User: The target is a LuxR-family bacterial regulatory protein from Enterobacterales, possibly just one domain of it.

Its sequence is: MKPFYINNLPAYYRLFPKLSKREIEILSMSCAGLDRNEIAIELNISVHTVNNHFNNAVTKYELKSLCKLKALFYFVINESRANSADGLSE

The starting design, a 68-residue minibinder, is: SRAEIAELADRGEAYARRMARRAREIRRELLRRVAGLSPEEIERLVRRVKRRLRPDEHFFVAILYGVR

Predicted starting complex, target first:
């Protein structure tokens, strides 16, 4: 069983206004190193559903691949952290 | 802008693959080190680890442990 601390995602919901809550959760986990099977387990959904969420998120940003979406995610998070002293401290 | 976002995403594909590999390494190390720690102890460990990471790696820890 995975520790509960891997799933604290609410801090990032505001950074991606086009994405649904589920899409942000899945993208965050992927960027943190979880593969699609691990993500499916954490959220208690099928891998097919995980893939659908990725595809929807990629489409919303008019990107052509998951890798490009993840690059955007890393960039947005790093810009947010640079604009605040520590986005982790509240 | 959307155009700027798309351009950054294109340049960053190799970067994203390297960062994903790096995230898995950091996650594995932290899961080993946080075993048995209280939430406050985990937060302090995470902040200490972040000081040793590259600035662009800080969010791996924030995402995994929800430290804001």
């Amino acid at each position: 069983m995975k520790p509960f601390y891997i799933n604290n995602l609410p801090a990032y919901y505001r950074l991606f206004p086009k994405l649904s809550k589920r899409e942000i959760e899945i993208l965050s986990m992927s960027c943190a190193g979880l593969d699609r099977n691990e993500i499916a387990i954490e959220l208690n959904i099928s891998v097919h559903t995980v893939n659908n969420h990725f595809n929807n998120a990629v489409t919303k940003y008019e990107l052509k691949s998951l890798c490009k979406l993840k690059a955007l995610f890393y960039f947005v998070i790093n810009e947010s952290r640079a604009n605040s002293a520590d986005g982790l401290s509240e | 802008s959307r155009a700027e976002i798309a351009e950054l995403a294109d340049r960053g594909e190799a970067y994203a693959r390297r960062m994903a590999r790096r995230a898995r390494e950091i996650r594995r190390e932290l899961l080993r080190r946080v075993a048995g720690l209280s939430p406050e102890e985990i937060e302090r460990l995470v902040r200490r680890v972040k000081r040793r990471l590259r600035p662009d790696e800080h969010f791996f820890v924030a995402i995994l442990y929800g430290v804001r």

What is the site like?

Model: It combines hydrophobic target residues in helices, including A32, F73, Y74 and I77, with loop residues such as F4, G33 and L34. The target's D35, E38, K68 and R81 add charge. All structures and outcomes here are computed rather than measured, so real binding may differ.

User: Is R27→M likely to harm binding?

Model: Yes, it is predicted to be harmful. The replacement removes a positive charge from the binder's first helix. Neither version can be placed reliably on the target, so contacts cannot explain the loss. The start remains the working design.

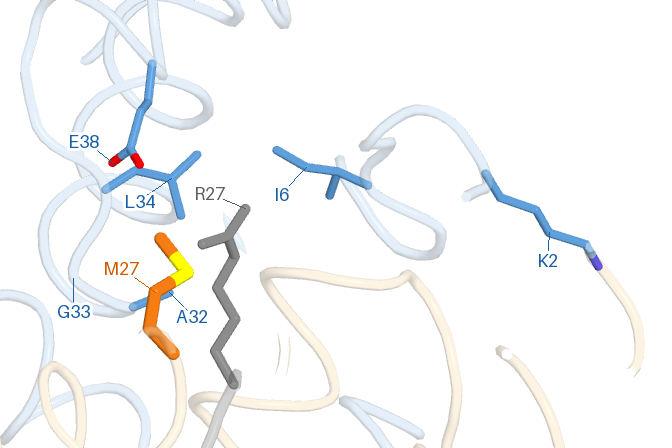
R27→M near target G33, L34 and E38, with the old side chain gray, the new one orange and target residues blue. Here and below, any dashes link polar atoms that lie close in one sampled model; the text goes by what most predictions agree on, which may be fewer bonds.

User: Will R2→Y + D56→M + R68→H let the binder engage the target more strongly?

Model: No, less strongly, by prediction. Charged residues go from the first helix, third helix and closing loop, respectively. The binding arrangement is still uncertain, no single replacement can be blamed, and none is kept.

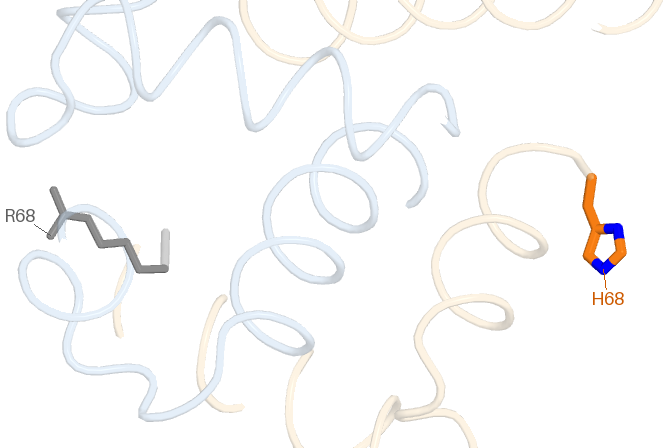
R68→H, with the old binder laid onto the new pose and no target residue close enough to draw.

User: What happens to binding with A9→D + E13→W + F59→Q?

Model: Predicted binding decreases. The first helix gains an acid and trades another for a bulky ring, while the third loses an aromatic side chain. Without a dependable pose the cause is unclear, and the start stays.

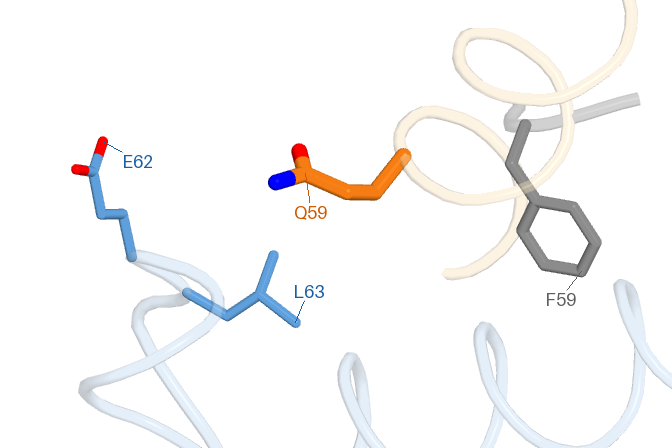
F59→Q near target E62 and L63, with the old binder laid onto the new pose.

User: After H58→R, does the binder bind more or less avidly?

Model: Apparently neither; modelled binding looks about the same. A longer, positively charged side chain on the third helix leaves the binder's placement unresolved, and it is not carried forward.

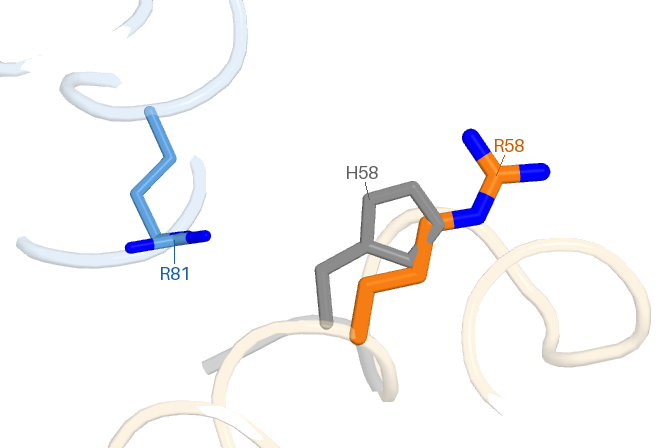
H58→R beside target R81.

User: Is R68→Q likely to be harmful?

Model: No, it is expected to be beneficial. The binder now has a credible pose, in which its terminal Q68 hydrogen-bonds to target R81. A neutral amide plausibly suits that neighbor better than a second positive charge. Q68 enters the working design.

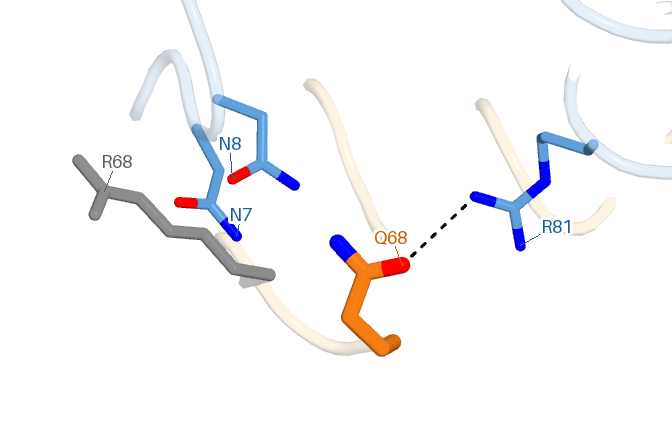
R68→Q near target N7, N8 and R81, with the old binder laid onto the new pose.

User: Will Y65→M strengthen engagement?

Model: No, predicted engagement is weaker. Binder Y65, on the third helix, rests against target P3, whereas the methionine variant cannot be placed reliably. A flat ring may fit that proline better than a flexible chain does, and Y65 stays.

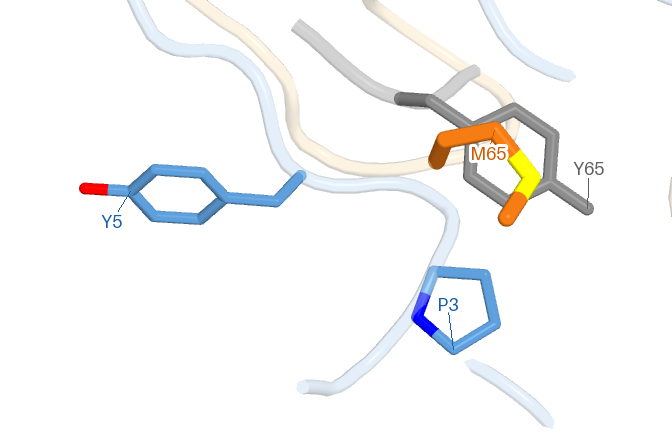
Y65→M beside target P3 and Y5.

User: Suppose D56→E + F59→Q + Y65→T goes in. What happens?

Model: Computed binding falls sharply. In the working design's third helix, D56 makes a backbone hydrogen bond with target N78, F59 lies against target Y74 and I77, and Y65 meets target P3. The variant has no clear pose and is dropped. Swapping two rings for polar groups may cost hydrophobic contact, though the effects are not separated.

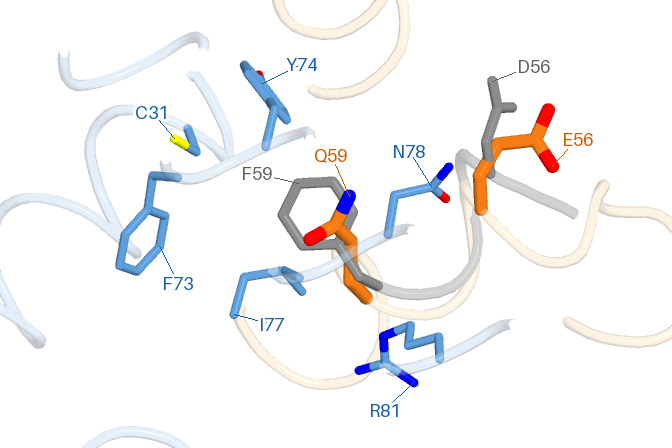
F59→Q and D56→E near target Y74, I77 and N78.

User: After R17→I + R27→H + A62→E, is binding more or less avid?

Model: Far more avid, the prediction suggests. On the first helix, I17 keeps the arginine's contact with target C67. Binder H27 still lies against target G33 and L34, but hydrogen-bonds to target E38 where arginine forms a salt bridge. On the third helix, A62 only grazes target Y5 and R81, while E62 forms a salt bridge with R81.

Elsewhere, binder R24 trades packing on target G33 for a hydrogen bond to its backbone, and gains packing and a salt bridge with target D35. Binder I63 loses contact with target F4. This step cannot apportion the credit, and all three replacements are kept.

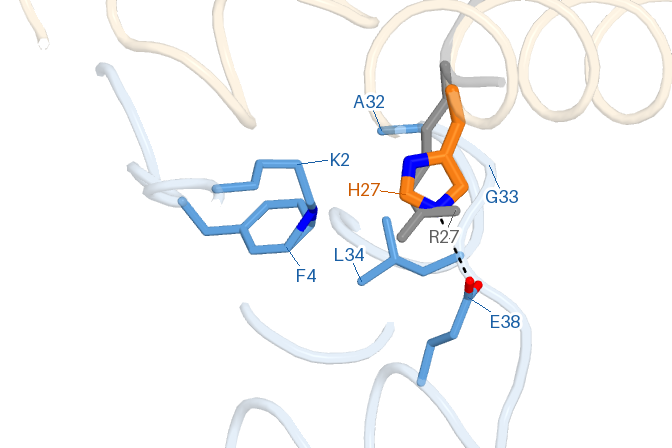
R27→H near target F4, G33, L34 and E38.

User: Is E13→R + Y15→M + I63→Y likely to hurt binding?

Model: Yes, the predicted harm is large. On the first helix, E13 touches target C67 and K68, and Y15 touches target F75. On the third, I63 nestles against target I6, Y12 and S28. Arginine might repel the lysine, or tyrosine crowd the isoleucine's niche, but the variant's placement is too uncertain to tell. It is set aside.

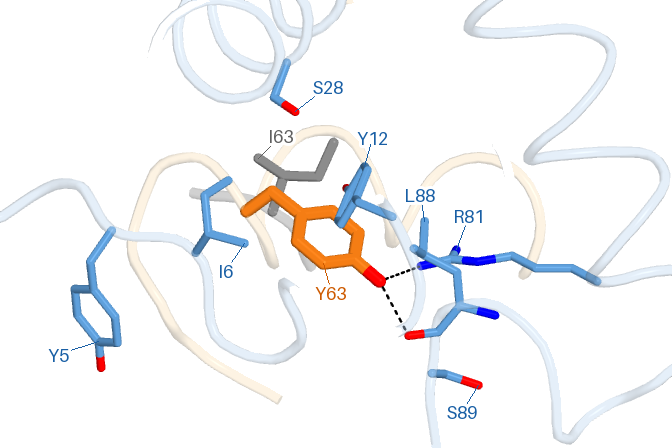
I63→Y near target I6, Y12 and S28.

User: Will L31→S + F59→I + F60→Y make the binder engage more strongly?

Model: No, about as strongly, as modelled. Serine gives up first-helix L31's contact with target K2, which binder V34 and Y65 also lose. Binder I59 holds target F73 and I77 but releases C31 and Y74. Either ring at binder position 60 merely brushes target C31, A32 and Y74. The lost contacts seem dispensable here, unless the effects offset each other. The working design is unchanged.

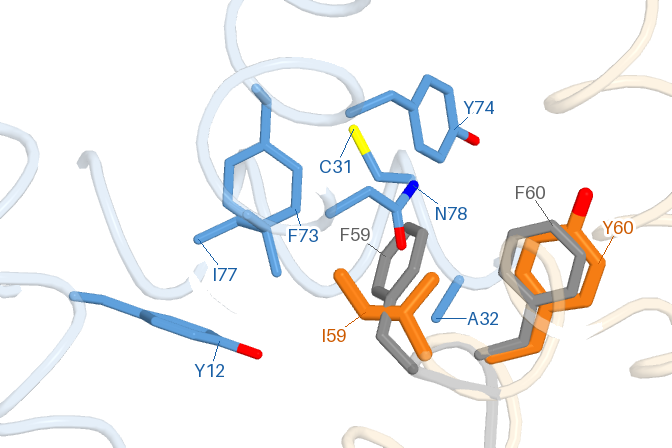
F59→I and F60→Y near target C31, F73, Y74 and I77.

User: What does I5→S + M19→I + E62→D do to binding?

Model: Expected binding drops steeply. First-helix I5 and M19 sit against target L72 and Y74, respectively, while binder E62 pairs with target R81. The variant lacks a trustworthy pose and is discarded. All three side chains lose reach, and serine is also polar, so poorer contact is a plausible cause.

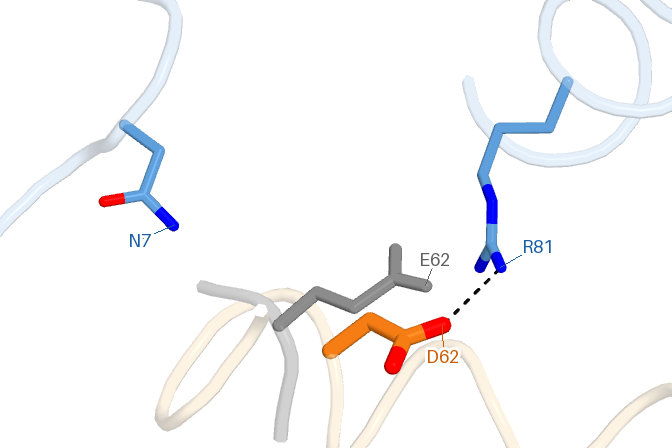
Binder E62→D near target N7 and R81.

User: After F59→V + E62→A, does it bind more or less avidly?

Model: More avidly, according to the prediction. Binder V59 retains target Y74 and I77 while giving up C31 and F73. Alanine at binder position 62 barely reaches target R81, so that salt bridge goes, as does the one between binder R2 and the target's own E62. In return, binder L31 meets target F4 and binder F60 settles against target Y74. This new packing may outweigh the lost charge pairs, though neither replacement is tested alone. Both join the working design.

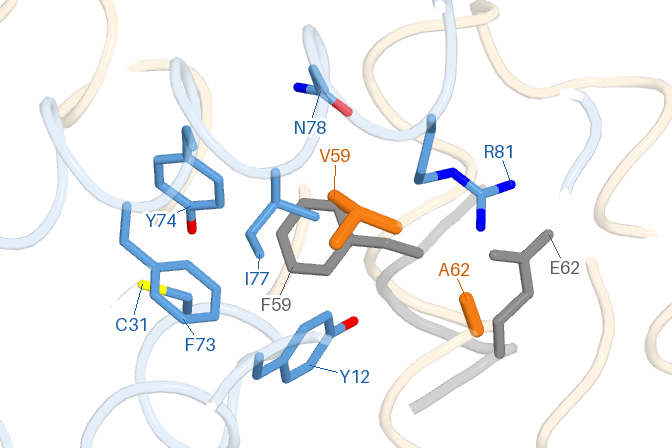
F59→V and E62→A near target Y74, I77 and R81.

User: Is A23→Y likely to be harmful?

Model: Yes, it is predicted to be very harmful. Binder A23, on the first helix, fits against target A32, and with tyrosine no reliable pose emerges. Two facing alanines probably leave too little room for a ring. A23 stays.

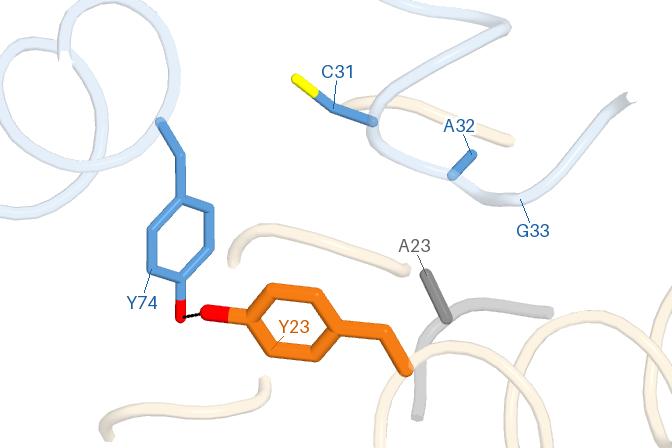
A23→Y near target C31, A32, G33 and Y74.

User: Will H27→R give stronger engagement?

Model: No, modelled engagement weakens. Arginine keeps target G33 and L34 and turns the hydrogen bond with target E38 into a salt bridge, but loses target F4. Binder R24 also loses its hydrogen bond to target G33 and its packing on D35, and binder L64 parts from target L34. Histidine seems to accommodate these neighboring contacts better, and it is retained.

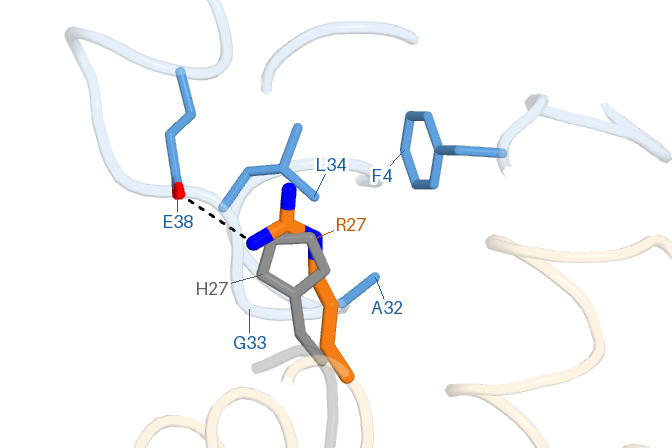
H27→R near target F4, G33, L34 and E38.

User: What happens if A16→W + Q68→E is introduced?

Model: Predicted binding decreases greatly. First-helix A16 is tucked against target C67, K70 and A71, and binder Q68 now makes a backbone hydrogen bond with target R81. Tryptophan may be too bulky for that spot, but the pose is uncertain and the glutamate's share unknown. Neither is kept.

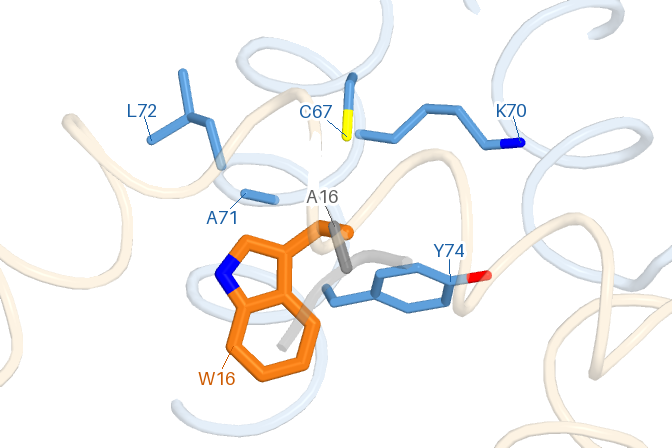
A16→W near target C67, K70 and A71, with the variant laid onto the earlier design's pose.

User: After H27→A, is binding more or less avid?

Model: Much less avid, by prediction, and the binder's placement becomes doubtful. Alanine cannot supply the side-chain hydrogen bond to target E38 and is probably too short to cover target F4, G33 and L34. H27 stays.

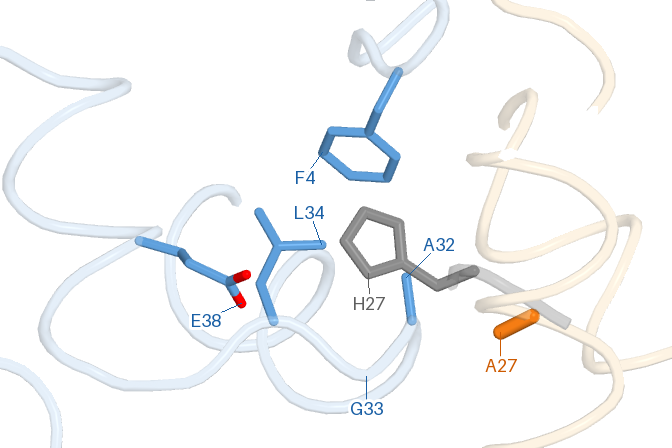
H27→A near target F4, G33, L34 and E38.

User: Is R2→Y + E13→Y + A16→L likely to damage binding?

Model: Yes, the expected damage is severe. Along the first helix, R2 only skims target E62, E13 touches target C67, and A16 faces target C67, K70 and A71. The variant has no convincing pose and is dropped. Crowding at binder position 16 would fit both leucine and tryptophan, though neither is tried alone.

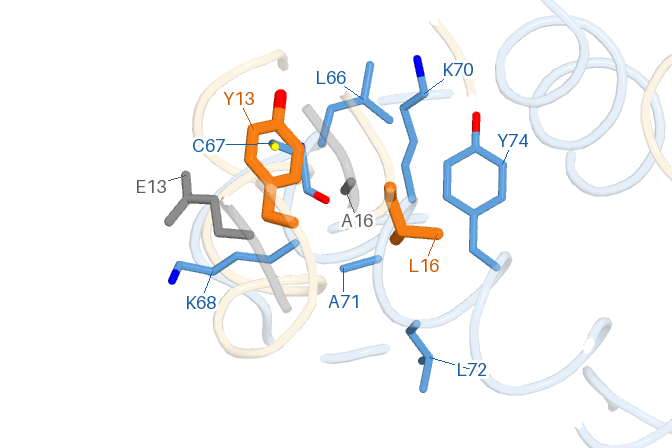
A16→L and E13→Y near target C67, K68, K70 and A71, with the variant laid onto the earlier design's pose.

User: Will I17→V + L64→M + Y65→I let it engage more strongly?

Model: No, far less strongly, as computed. Binder I17 contacts target C67. On the third helix, L64 lies against target F4, A32 and L34 and shares a backbone-to-backbone hydrogen bond with target Y5, while binder Y65 also meets target F4. The replacements are all hydrophobic yet leave the pose unresolved, which suggests that shape matters too. None is adopted.

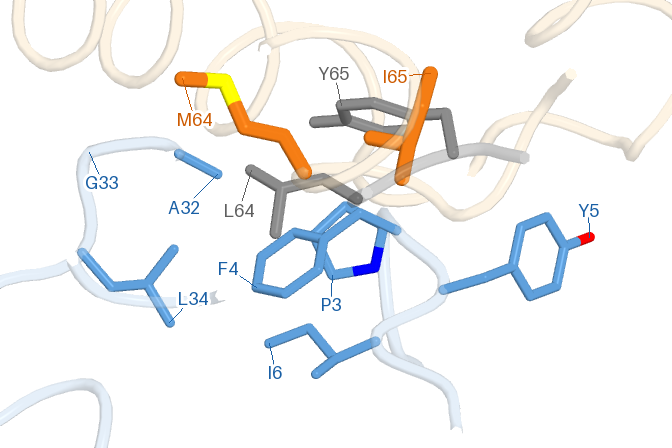
L64→M and Y65→I near target F4, Y5 and L34, with the variant laid onto the earlier design's pose.

User: Which design ranks best overall?

Model: The one carrying R17→I + R27→H + F59→V + R68→Q, with position 62 back at alanine. Its predicted binding is far better than the start's, and its interface is modelled with confidence.

Its sequence is: SRAEIAELADRGEAYAIRMARRAREIHRELLRRVAGLSPEEIERLVRRVKRRLRPDEHVFVAILYGVQ

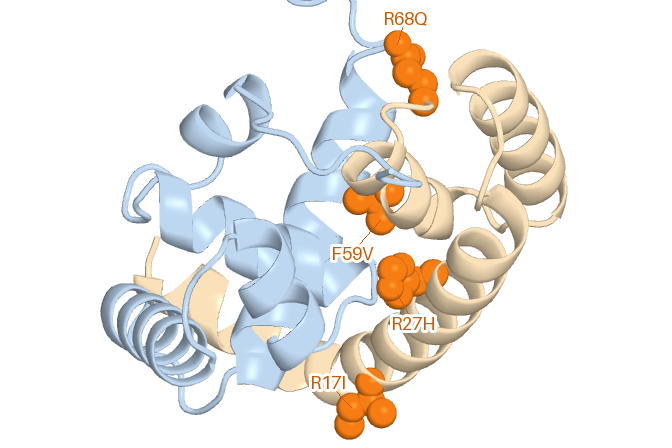
The whole final complex, with the target pale blue, the binder pale orange and side chains that differ from the start as orange spheres.

User: What does this target want from a binder?

Model: On the binder's first helix, the predictions favor histidine at 27, against target F4, G33, L34 and E38, and arginine at 24, paired with target D35 and E38. They favor a small residue at binder position 23, and probably at 16. Hydrophobic binder residues at 5, 17 and 19 cover target L72, C67 and Y74, though these are only changed in groups.

On the third helix, they favor hydrophobic side chains: valine suffices at 59 against target Y74 and I77, I63 fits by target Y12 and F73, and L64 and an aromatic Y65 meet target F4. Near target R81, glutamine is preferred to arginine at binder position 68, while a salt bridge from position 62 appears optional.

The changes to avoid in the binder, by these predictions, are bulk at its close-fitting alanines, alanine or arginine at 27, loss of the ring at 65 and, more tentatively, a polar residue at 59.